# Mutating a nanobody against a Thermoproteus ACT domain protein

The target was an ACT domain-containing protein from Thermoproteus, possibly just one domain of it.

Target sequence: MRGLFERAGEFLDPDPHAEGNLLVIFRDPPGCLARCLELLGIEGMETSDEGGTARYVVIYEEDAVRRFLSVVRPSIPDVEPLARKIASYI

Starting nanobody sequence: EVQLVESGGGLVQPGRSLTLSCAASGSIVSLRNMGWYRQAPGKQRELVAAIINGILIYADSVKGRFTISRDNAKNSIYLQMNSLRPEDTALYYCARIGSSFYNPDYWGQGTQVTVSS

Modelled complex:
Amino acid sequence: MRGLFERAGEFLDPDPHAEGNLLVIFRDPPGCLARCLELLGIEGMETSDEGGTARYVVIYEEDAVRRFLSVVRPSIPDVEPLARKIASYI
Amino acid sequence: EVQLVESGGGLVQPGRSLTLSCAASGSIVSLRNMGWYRQAPGKQRELVAAIINGILIYADSVKGRFTISRDNAKNSIYLQMNSLRPEDTALYYCARIGSSFYNPDYWGQGTQVTVSS
Repeated sequence: MRGLFERAGEFLDPDPHAEGNLLVIFRDPPGCLARCLELLGIEGMETSDEGGTARYVVIYEEDAVRRFLSVVRPSIPDVEPLARKIASYI
Repeated sequence: EVQLVESGGGLVQPGRSLTLSCAASGSIVSLRNMGWYRQAPGKQRELVAAIINGILIYADSVKGRFTISRDNAKNSIYLQMNSLRPEDTALYYCARIGSSFYNPDYWGQGTQVTVSS
């Protein structure tokens, strides 16, 4: 899971000045990713971009993102303000 | 200044469909992060669907039934609502997501959707 995040995953923070709203996204992931997340107790939503050109798995619920960070323990980007937002979830 | 105007609400029977529209006017900024929210009587306003940096987000309760879309040429976003249920009854708002999902920086006035026999 962590290796896949390092290659295909990223954090998205739509508003760095607000509390919350941190997303974990995977672009064009293996078809089993959502199932694997479910087995870890992490609810991921299979979705697409608005053009339908890419497939995504998105973790957007606050509790699911917190569990992802706790269980998967991904590398945290050392880029402000994103690093601070992610730290507030740990 | 941005103004958001919702339309397309109404009274419909369970199982039917409605399409909501949201037109943005005034000083146009990016419509990159936009959403539909709803508020049922006695409940807090909740996210229904959003477009965030081109990625589609849906609340669990509407996924598979509702579809959000955008037409940049018309400065509009849409919510296609299929298989409507009585629990979808609410005032539906269009919003621009700036600061948070739960505190957008611009709101429309809302359009009422009532699903009843």

The target's site consisted mostly of strands and loops. It offered hydrophobic side chains (L12, P14, L23, I25, M45, Y56, V58, Y60), a polar stretch from E46 to E50, and a loop carrying D15, E19 and N21. All structures and binding changes described here were predicted, not measured. Mutations were always in the binder, each mutant being built on the best design so far.

1. The first mutant changed G to F at position 54 in CDR2, where glycine made a backbone hydrogen bond with target E50. Predicted binding was essentially unchanged, and glycine stayed. Phenylalanine kept that bond and reached target L12, I25 and Y56, while binder F101 lost target L23. The added contacts brought no clear benefit.

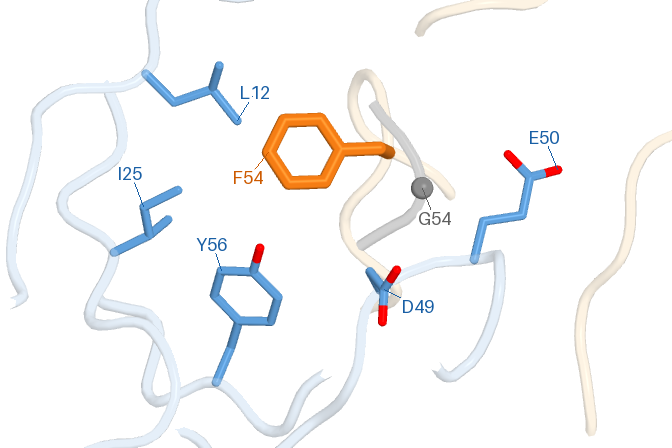
G to F at position 54 (old side chain gray, new orange), with target L12, I25, D49, E50 and Y56 in blue. Throughout, dashed lines are the polar contacts of just the one model drawn; the discussion ignores those that don't recur across predictions.

2. Next came N to R at position 53 and S to G at position 100, in CDR3. The asparagine rested on target L12, and the serine grazed target A18, E19 and N21. This mutant was predicted to bind about as tightly as the starting design and was not kept. Arginine added a salt bridge to target E10, perhaps offset by binder F101 losing its backbone hydrogen bond to target N21.

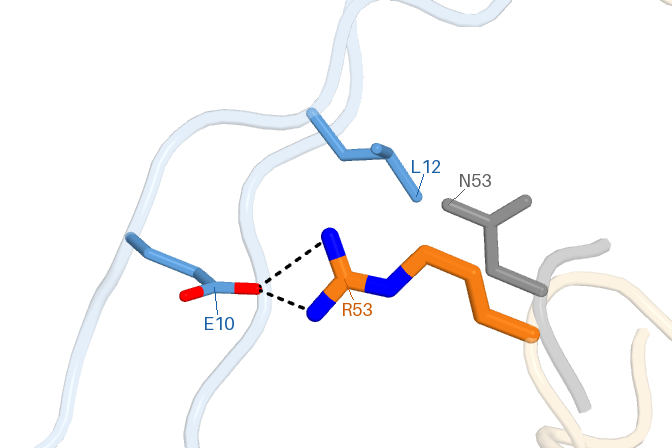
N to R at position 53, with target E10 and L12.

3. L to H at position 56 was paired with F to H at position 101. The leucine lay along target T47 to E50, making backbone hydrogen bonds, and the phenylalanine touched target N21 and L23. The computed binding outlook was strongly negative. No reliable pose emerged. Two polar rings may have replaced useful hydrophobic surface, though neither could be blamed alone.

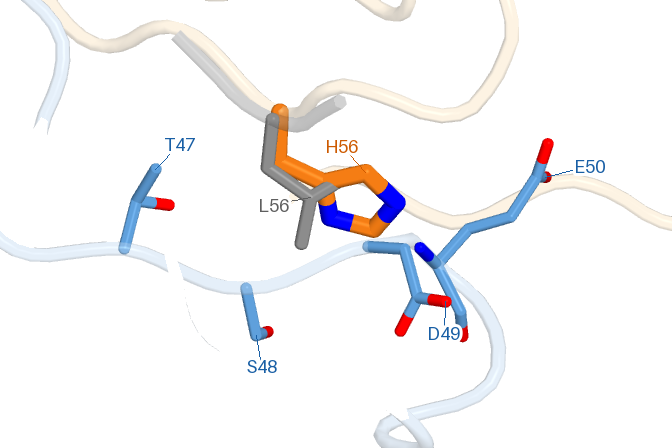
L to H at position 56, overlaid on the earlier pose with target T47 to E50.

4. This mutant combined I to S at position 55 with Y to R at position 58. The isoleucine sat against target I25 and Y56, while the tyrosine brushed target M45, T47 and Y60. Predicted affinity declined sharply. The binder could not be placed with confidence, so lost hydrophobic packing was only a plausible cause.

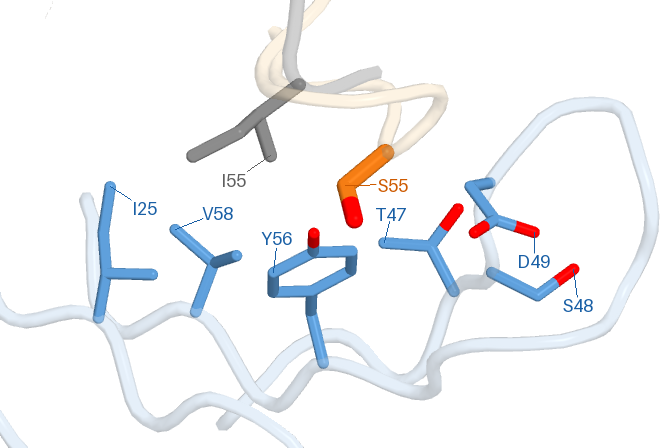
I to S at position 55, with target I25, Y56 and V58.

5. I to P at position 52 came with F to Y at position 101. The isoleucine touched target P14, and the phenylalanine met target N21 and L23. The predicted effect on binding was an improvement, making this the best design so far. Proline contacted both target P14 and L23, tyrosine lay against target Y60, and binder N33 and N53 also reached target P14. Proline may have stiffened CDR2 in a useful shape, or the aromatic pairing may have helped. Both mutations were carried forward, their contributions unresolved.

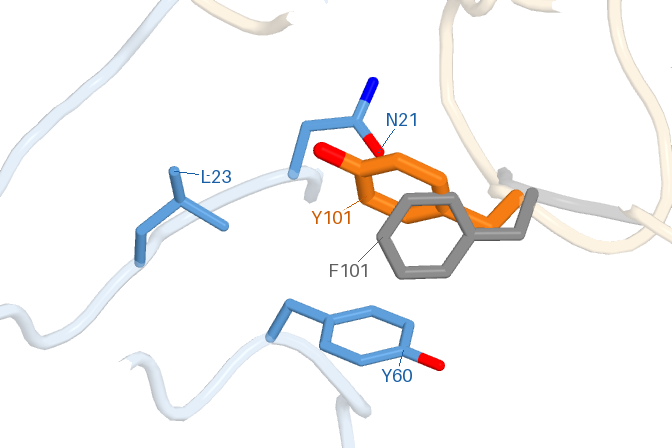
F to Y at position 101, with the old binder overlaid on the new pose beside target N21, L23 and Y60.

6. I to V at position 55 shortened a side chain that leaned on target Y56. Modelled affinity fell below that of the best design so far. Valine only skimmed the target, and a new salt bridge from binder R96 to target D15 did not compensate. Isoleucine's extra carbon probably supplied the necessary reach.

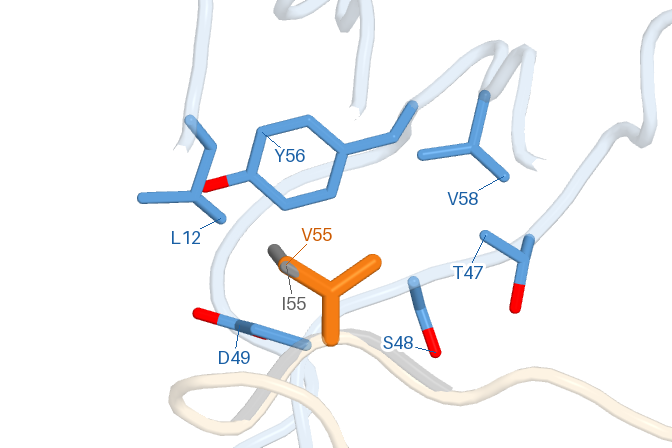
I to V at position 55, with target L12, Y56 and V58.

7. N to I at position 33, in CDR1, accompanied N to F at position 53. Both asparagines touched target P14, and the second also met target L12. Predicted binding was badly impaired. Those contacts survived and phenylalanine added target D13, but binder Y102 lost a hydrogen bond to target E61, and binder D60 neared the similarly charged target E43. These indirect changes may have contributed.

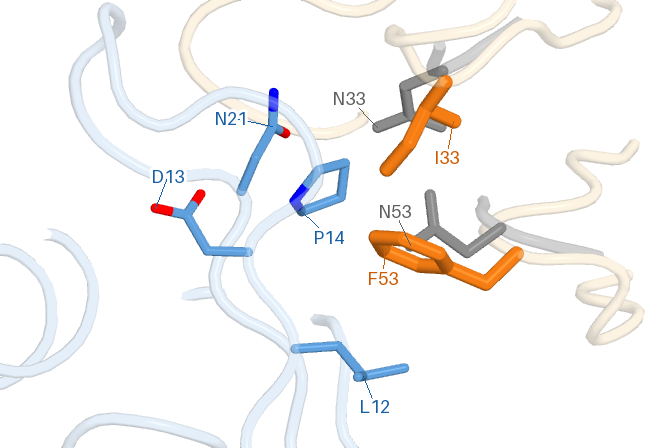
N to I at position 33 and N to F at position 53, with target L12, D13, P14 and N21.

8. P to W at position 52 replaced the ring nestled against target P14 and L23. The mutant was expected to bind far less tightly than the best design so far. No convincing complex was found, suggesting that tryptophan was too bulky for a space that had accepted isoleucine and proline.

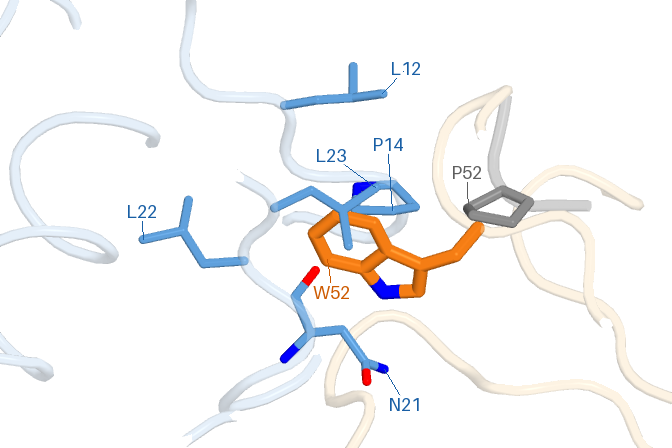
P to W at position 52, overlaid on the earlier pose with target L12, P14 and L23.

9. I to F at position 57 altered the CDR2 contact with target M45 and Y60. The predicted outlook for binding was very poor. The pose became uncertain. Phenylalanine is also hydrophobic, so its size or flat shape was the likelier problem.

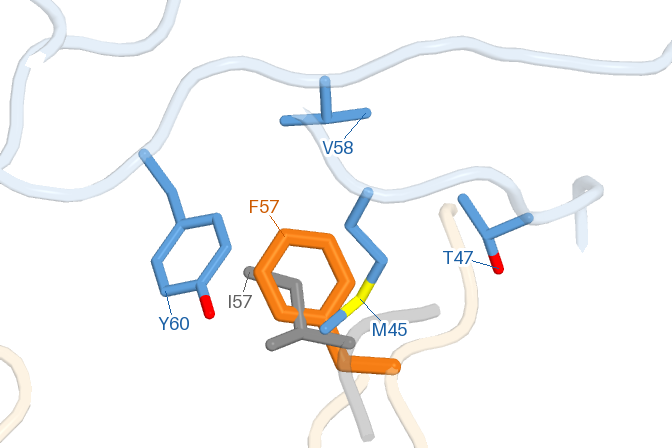
I to F at position 57, with target M45, T47, V58 and Y60.

10. G to L at position 54 was joined by I to N at position 57. Glycine bonded to the backbone of target E50, and isoleucine covered target M45 and Y60. Computed affinity dropped steeply, with no dependable pose. Since position 54 had tolerated phenylalanine earlier, suspicion fell mainly on placing polar asparagine against a hydrophobic patch.

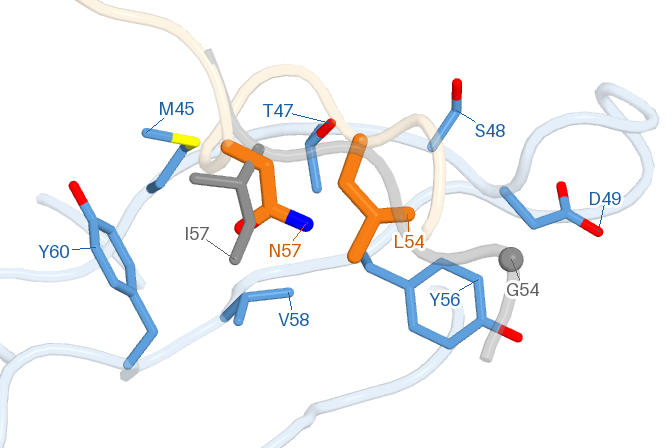
G to L at position 54 and I to N at position 57, overlaid on the earlier pose with target M45, D49, Y56 and Y60.

11. The next mutation was L to T at position 56. Leucine's backbone bonded to target T47 and S48, and the residue lay against target S48, D49 and E50. The modelled effect on binding was neutral, and leucine stayed. Threonine preserved the backbone bonds and exchanged the packing for further hydrogen bonds to target T47 and S48, apparently an even trade.

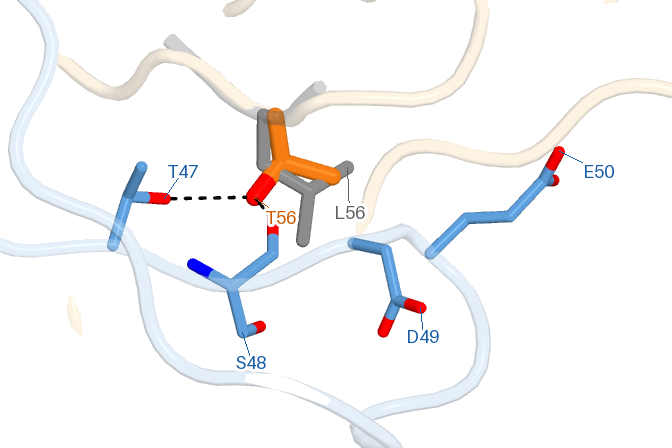
L to T at position 56, with target T47 to E50.

12. L to F at position 56 enlarged that same leucine beside target T47 to E50. Predicted affinity sank below that of the best design so far. The backbone bonds persisted, but packing against target S48 disappeared. A rigid ring may have fitted this polar stretch less well than leucine or threonine.

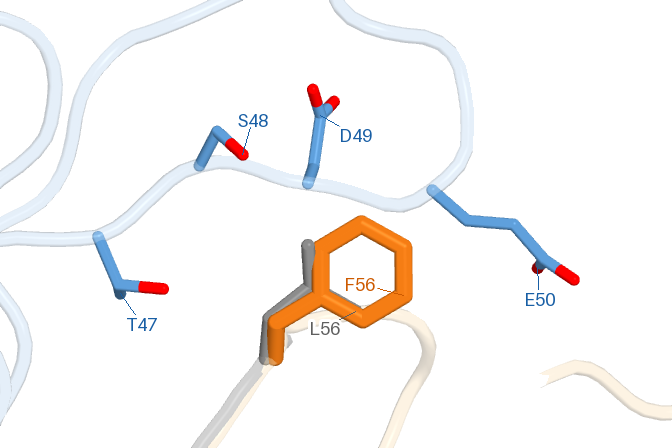
L to F at position 56, with target T47 to E50.

13. This mutant carried Y to L at position 58 and Y to S at position 101. The first tyrosine grazed target M45, and the second rested on target Y60. Binding was predicted to be severely impaired. The binder shifted, and although leucine gained a backbone hydrogen bond to target T47, serine made no lasting contact and binder I57 lost target Y60. Uncovering that target ring was a likely cost.

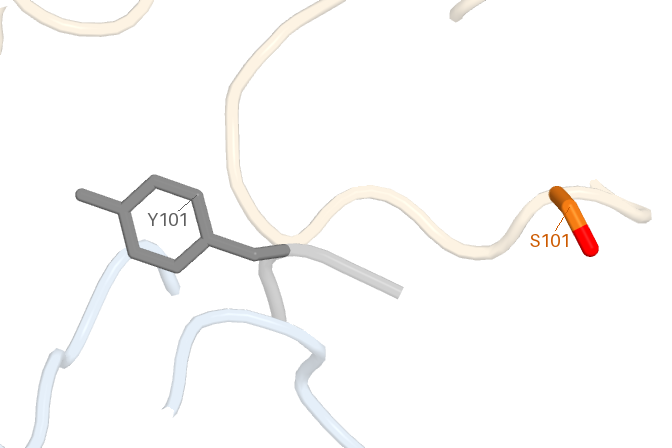
Y to S at position 101, with the old binder overlaid on the new pose and no target residue near enough to draw.

14. V to I at position 29, in CDR1, came with Y to L at position 101. The valine had no stable target contact, while the tyrosine met target Y60. The mutant was predicted to bind much more weakly than the best design so far. Isoleucine made no stable contact either, and leucine kept target Y60 while adding a backbone hydrogen bond to target N21. The contacts did not explain the loss.

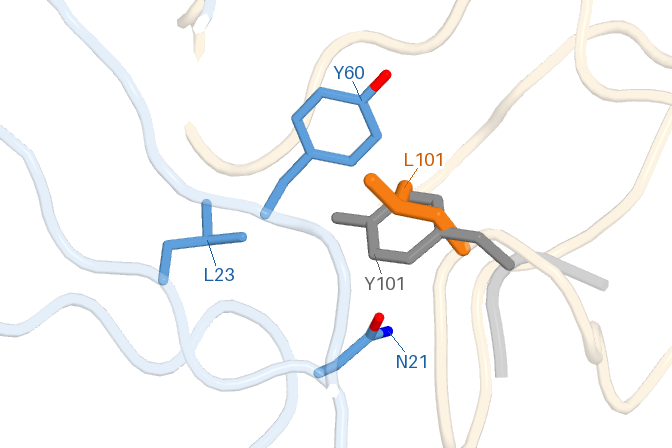
Y to L at position 101, with target N21, L23 and Y60.

15. G to I at position 98 added a side chain where the CDR3 backbone bonded to target N21. The computed binding outlook was negative. Isoleucine pressed against target P14 and N21, but the backbone bonds from binder positions 97 and 98 vanished, and binder Y101 left target Y60. Glycine probably let the loop settle close to the target.

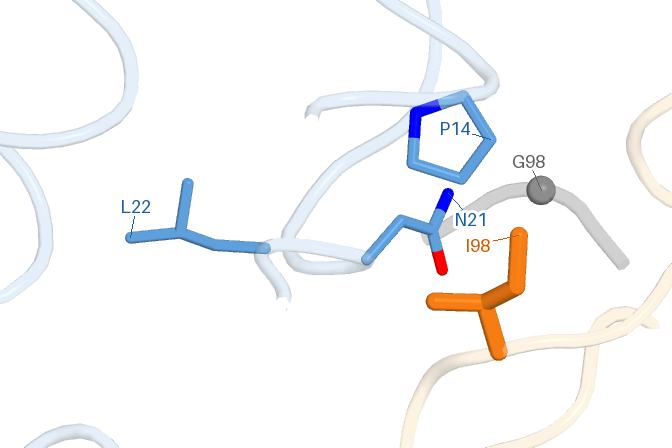
G to I at position 98, with the old binder overlaid on the new pose beside target P14, N21 and L22.

16. I to R at position 57 revisited the isoleucine lying on target M45 and Y60. Predicted affinity declined greatly. No trustworthy pose remained, consistent with a long, charged side chain being unsuited to this hydrophobic patch.

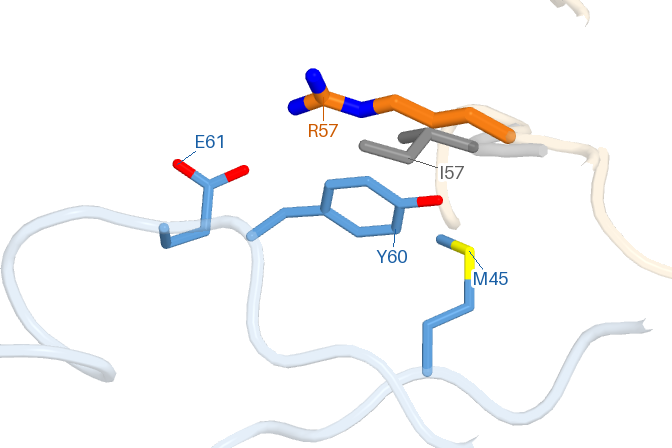
I to R at position 57, with target M45, Y60 and E61.

17. N to Y at position 33 was combined with I to V at position 57. The asparagine touched target P14, and the isoleucine target M45 and Y60. The effect on predicted binding was a large reduction. Yet valine retained both partners, and tyrosine added contact with target D15 and a hydrogen bond to the backbone of target P14. Binder N53 lost target P14 and binder D60 approached target E43, but the contacts offered no clear culprit.

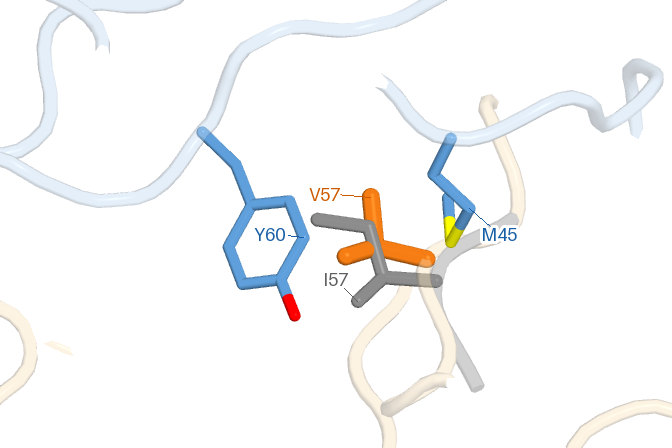
I to V at position 57, with target M45 and Y60.

18. S to D at position 99 changed a CDR3 residue resting against target E19. Predicted affinity rose above that of the best design so far, and the mutation was kept. The new residue hydrogen-bonded to the backbones of target E19 and N21, while binder I55 regained target I25. Better anchoring to the target loop apparently outweighed having two negative charges close together.

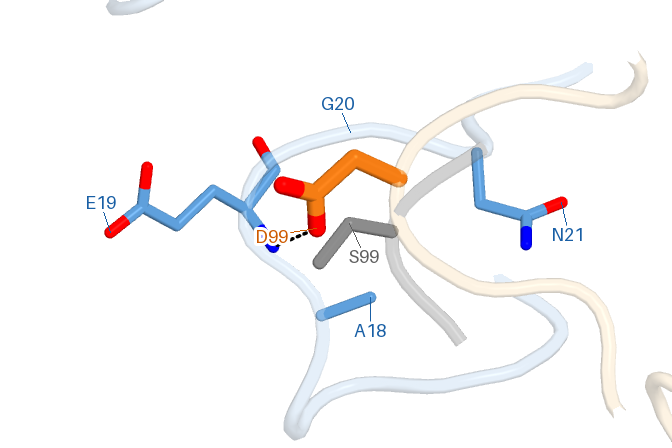
S to D at position 99, with target A18, E19, G20 and N21.

19. D to S at position 99 and Y to F at position 101 restored two starting residues. The aspartate bonded to target E19 and N21, and the tyrosine by now touched both target L23 and Y60. Modelled binding was impaired, so neither mutation was kept. Phenylalanine retained both packing partners, but serine lost target E19, and binder N33 lost a hydrogen bond to target N21. Those losses were a plausible cause, although the missing tyrosine hydroxyl could also have mattered.

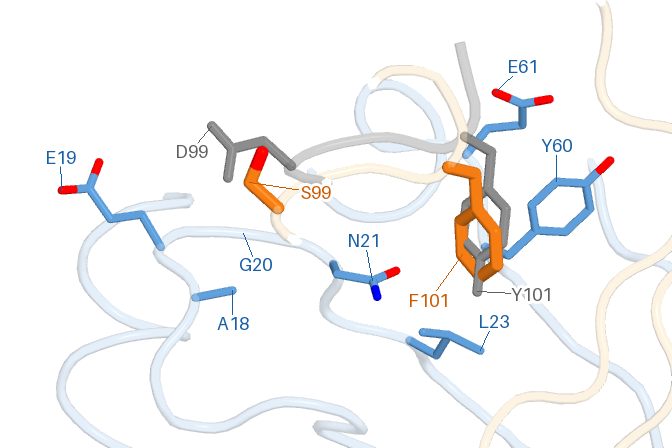
D to S at position 99 and Y to F at position 101, with target E19, N21, L23 and Y60.

The best design overall was mutant 18, which carried I to P at position 52, S to D at position 99 and F to Y at position 101. It was predicted to bind far better than the starting nanobody, with a confidently modelled interface.

Final sequence: EVQLVESGGGLVQPGRSLTLSCAASGSIVSLRNMGWYRQAPGKQRELVAAIPNGILIYADSVKGRFTISRDNAKNSIYLQMNSLRPEDTALYYCARIGDSYYNPDYWGQGTQVTVSS

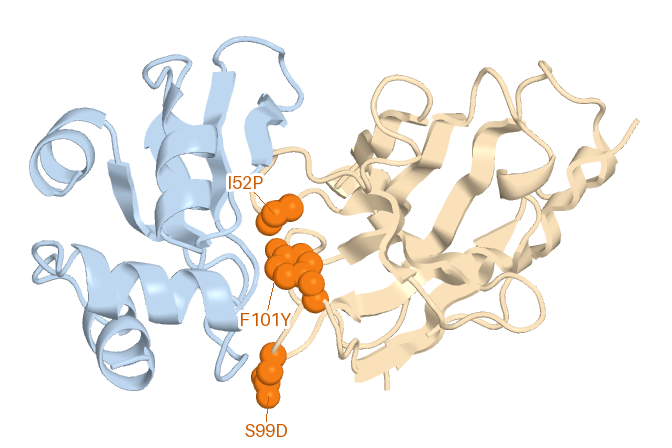
The final complex, with the target pale blue, the binder pale orange and side chains that differ from the start as orange spheres.

For this target, the predictions favored a CDR2 whose backbone at positions 54 and 56 bonded to target T47, S48 and E50, flanked by closely fitted hydrophobic side chains. That meant compact proline at 52 against target P14 and L23, isoleucine at 55 reaching target I25 and Y56, and isoleucine at 57 on target M45 and Y60. Position 54 tolerated phenylalanine, and position 56 accepted leucine or threonine. In the binder's framework, K63 bonded to the backbone of target E46, and R70 formed a salt bridge with target E50.

In CDR3, they favored glycine at 98 and aspartate at 99 for hydrogen bonding to the target's E19 to N21 loop, with tyrosine at 101 against target L23 and Y60. They argued against great bulk at 52, shorter side chains at 55, aromatic rings at 56, aromatic or charged residues at 57, and a branched side chain at 98. Mutants that put larger, more hydrophobic residues at 33, or histidine, serine or leucine at 101, also fared poorly, though always alongside a second mutation.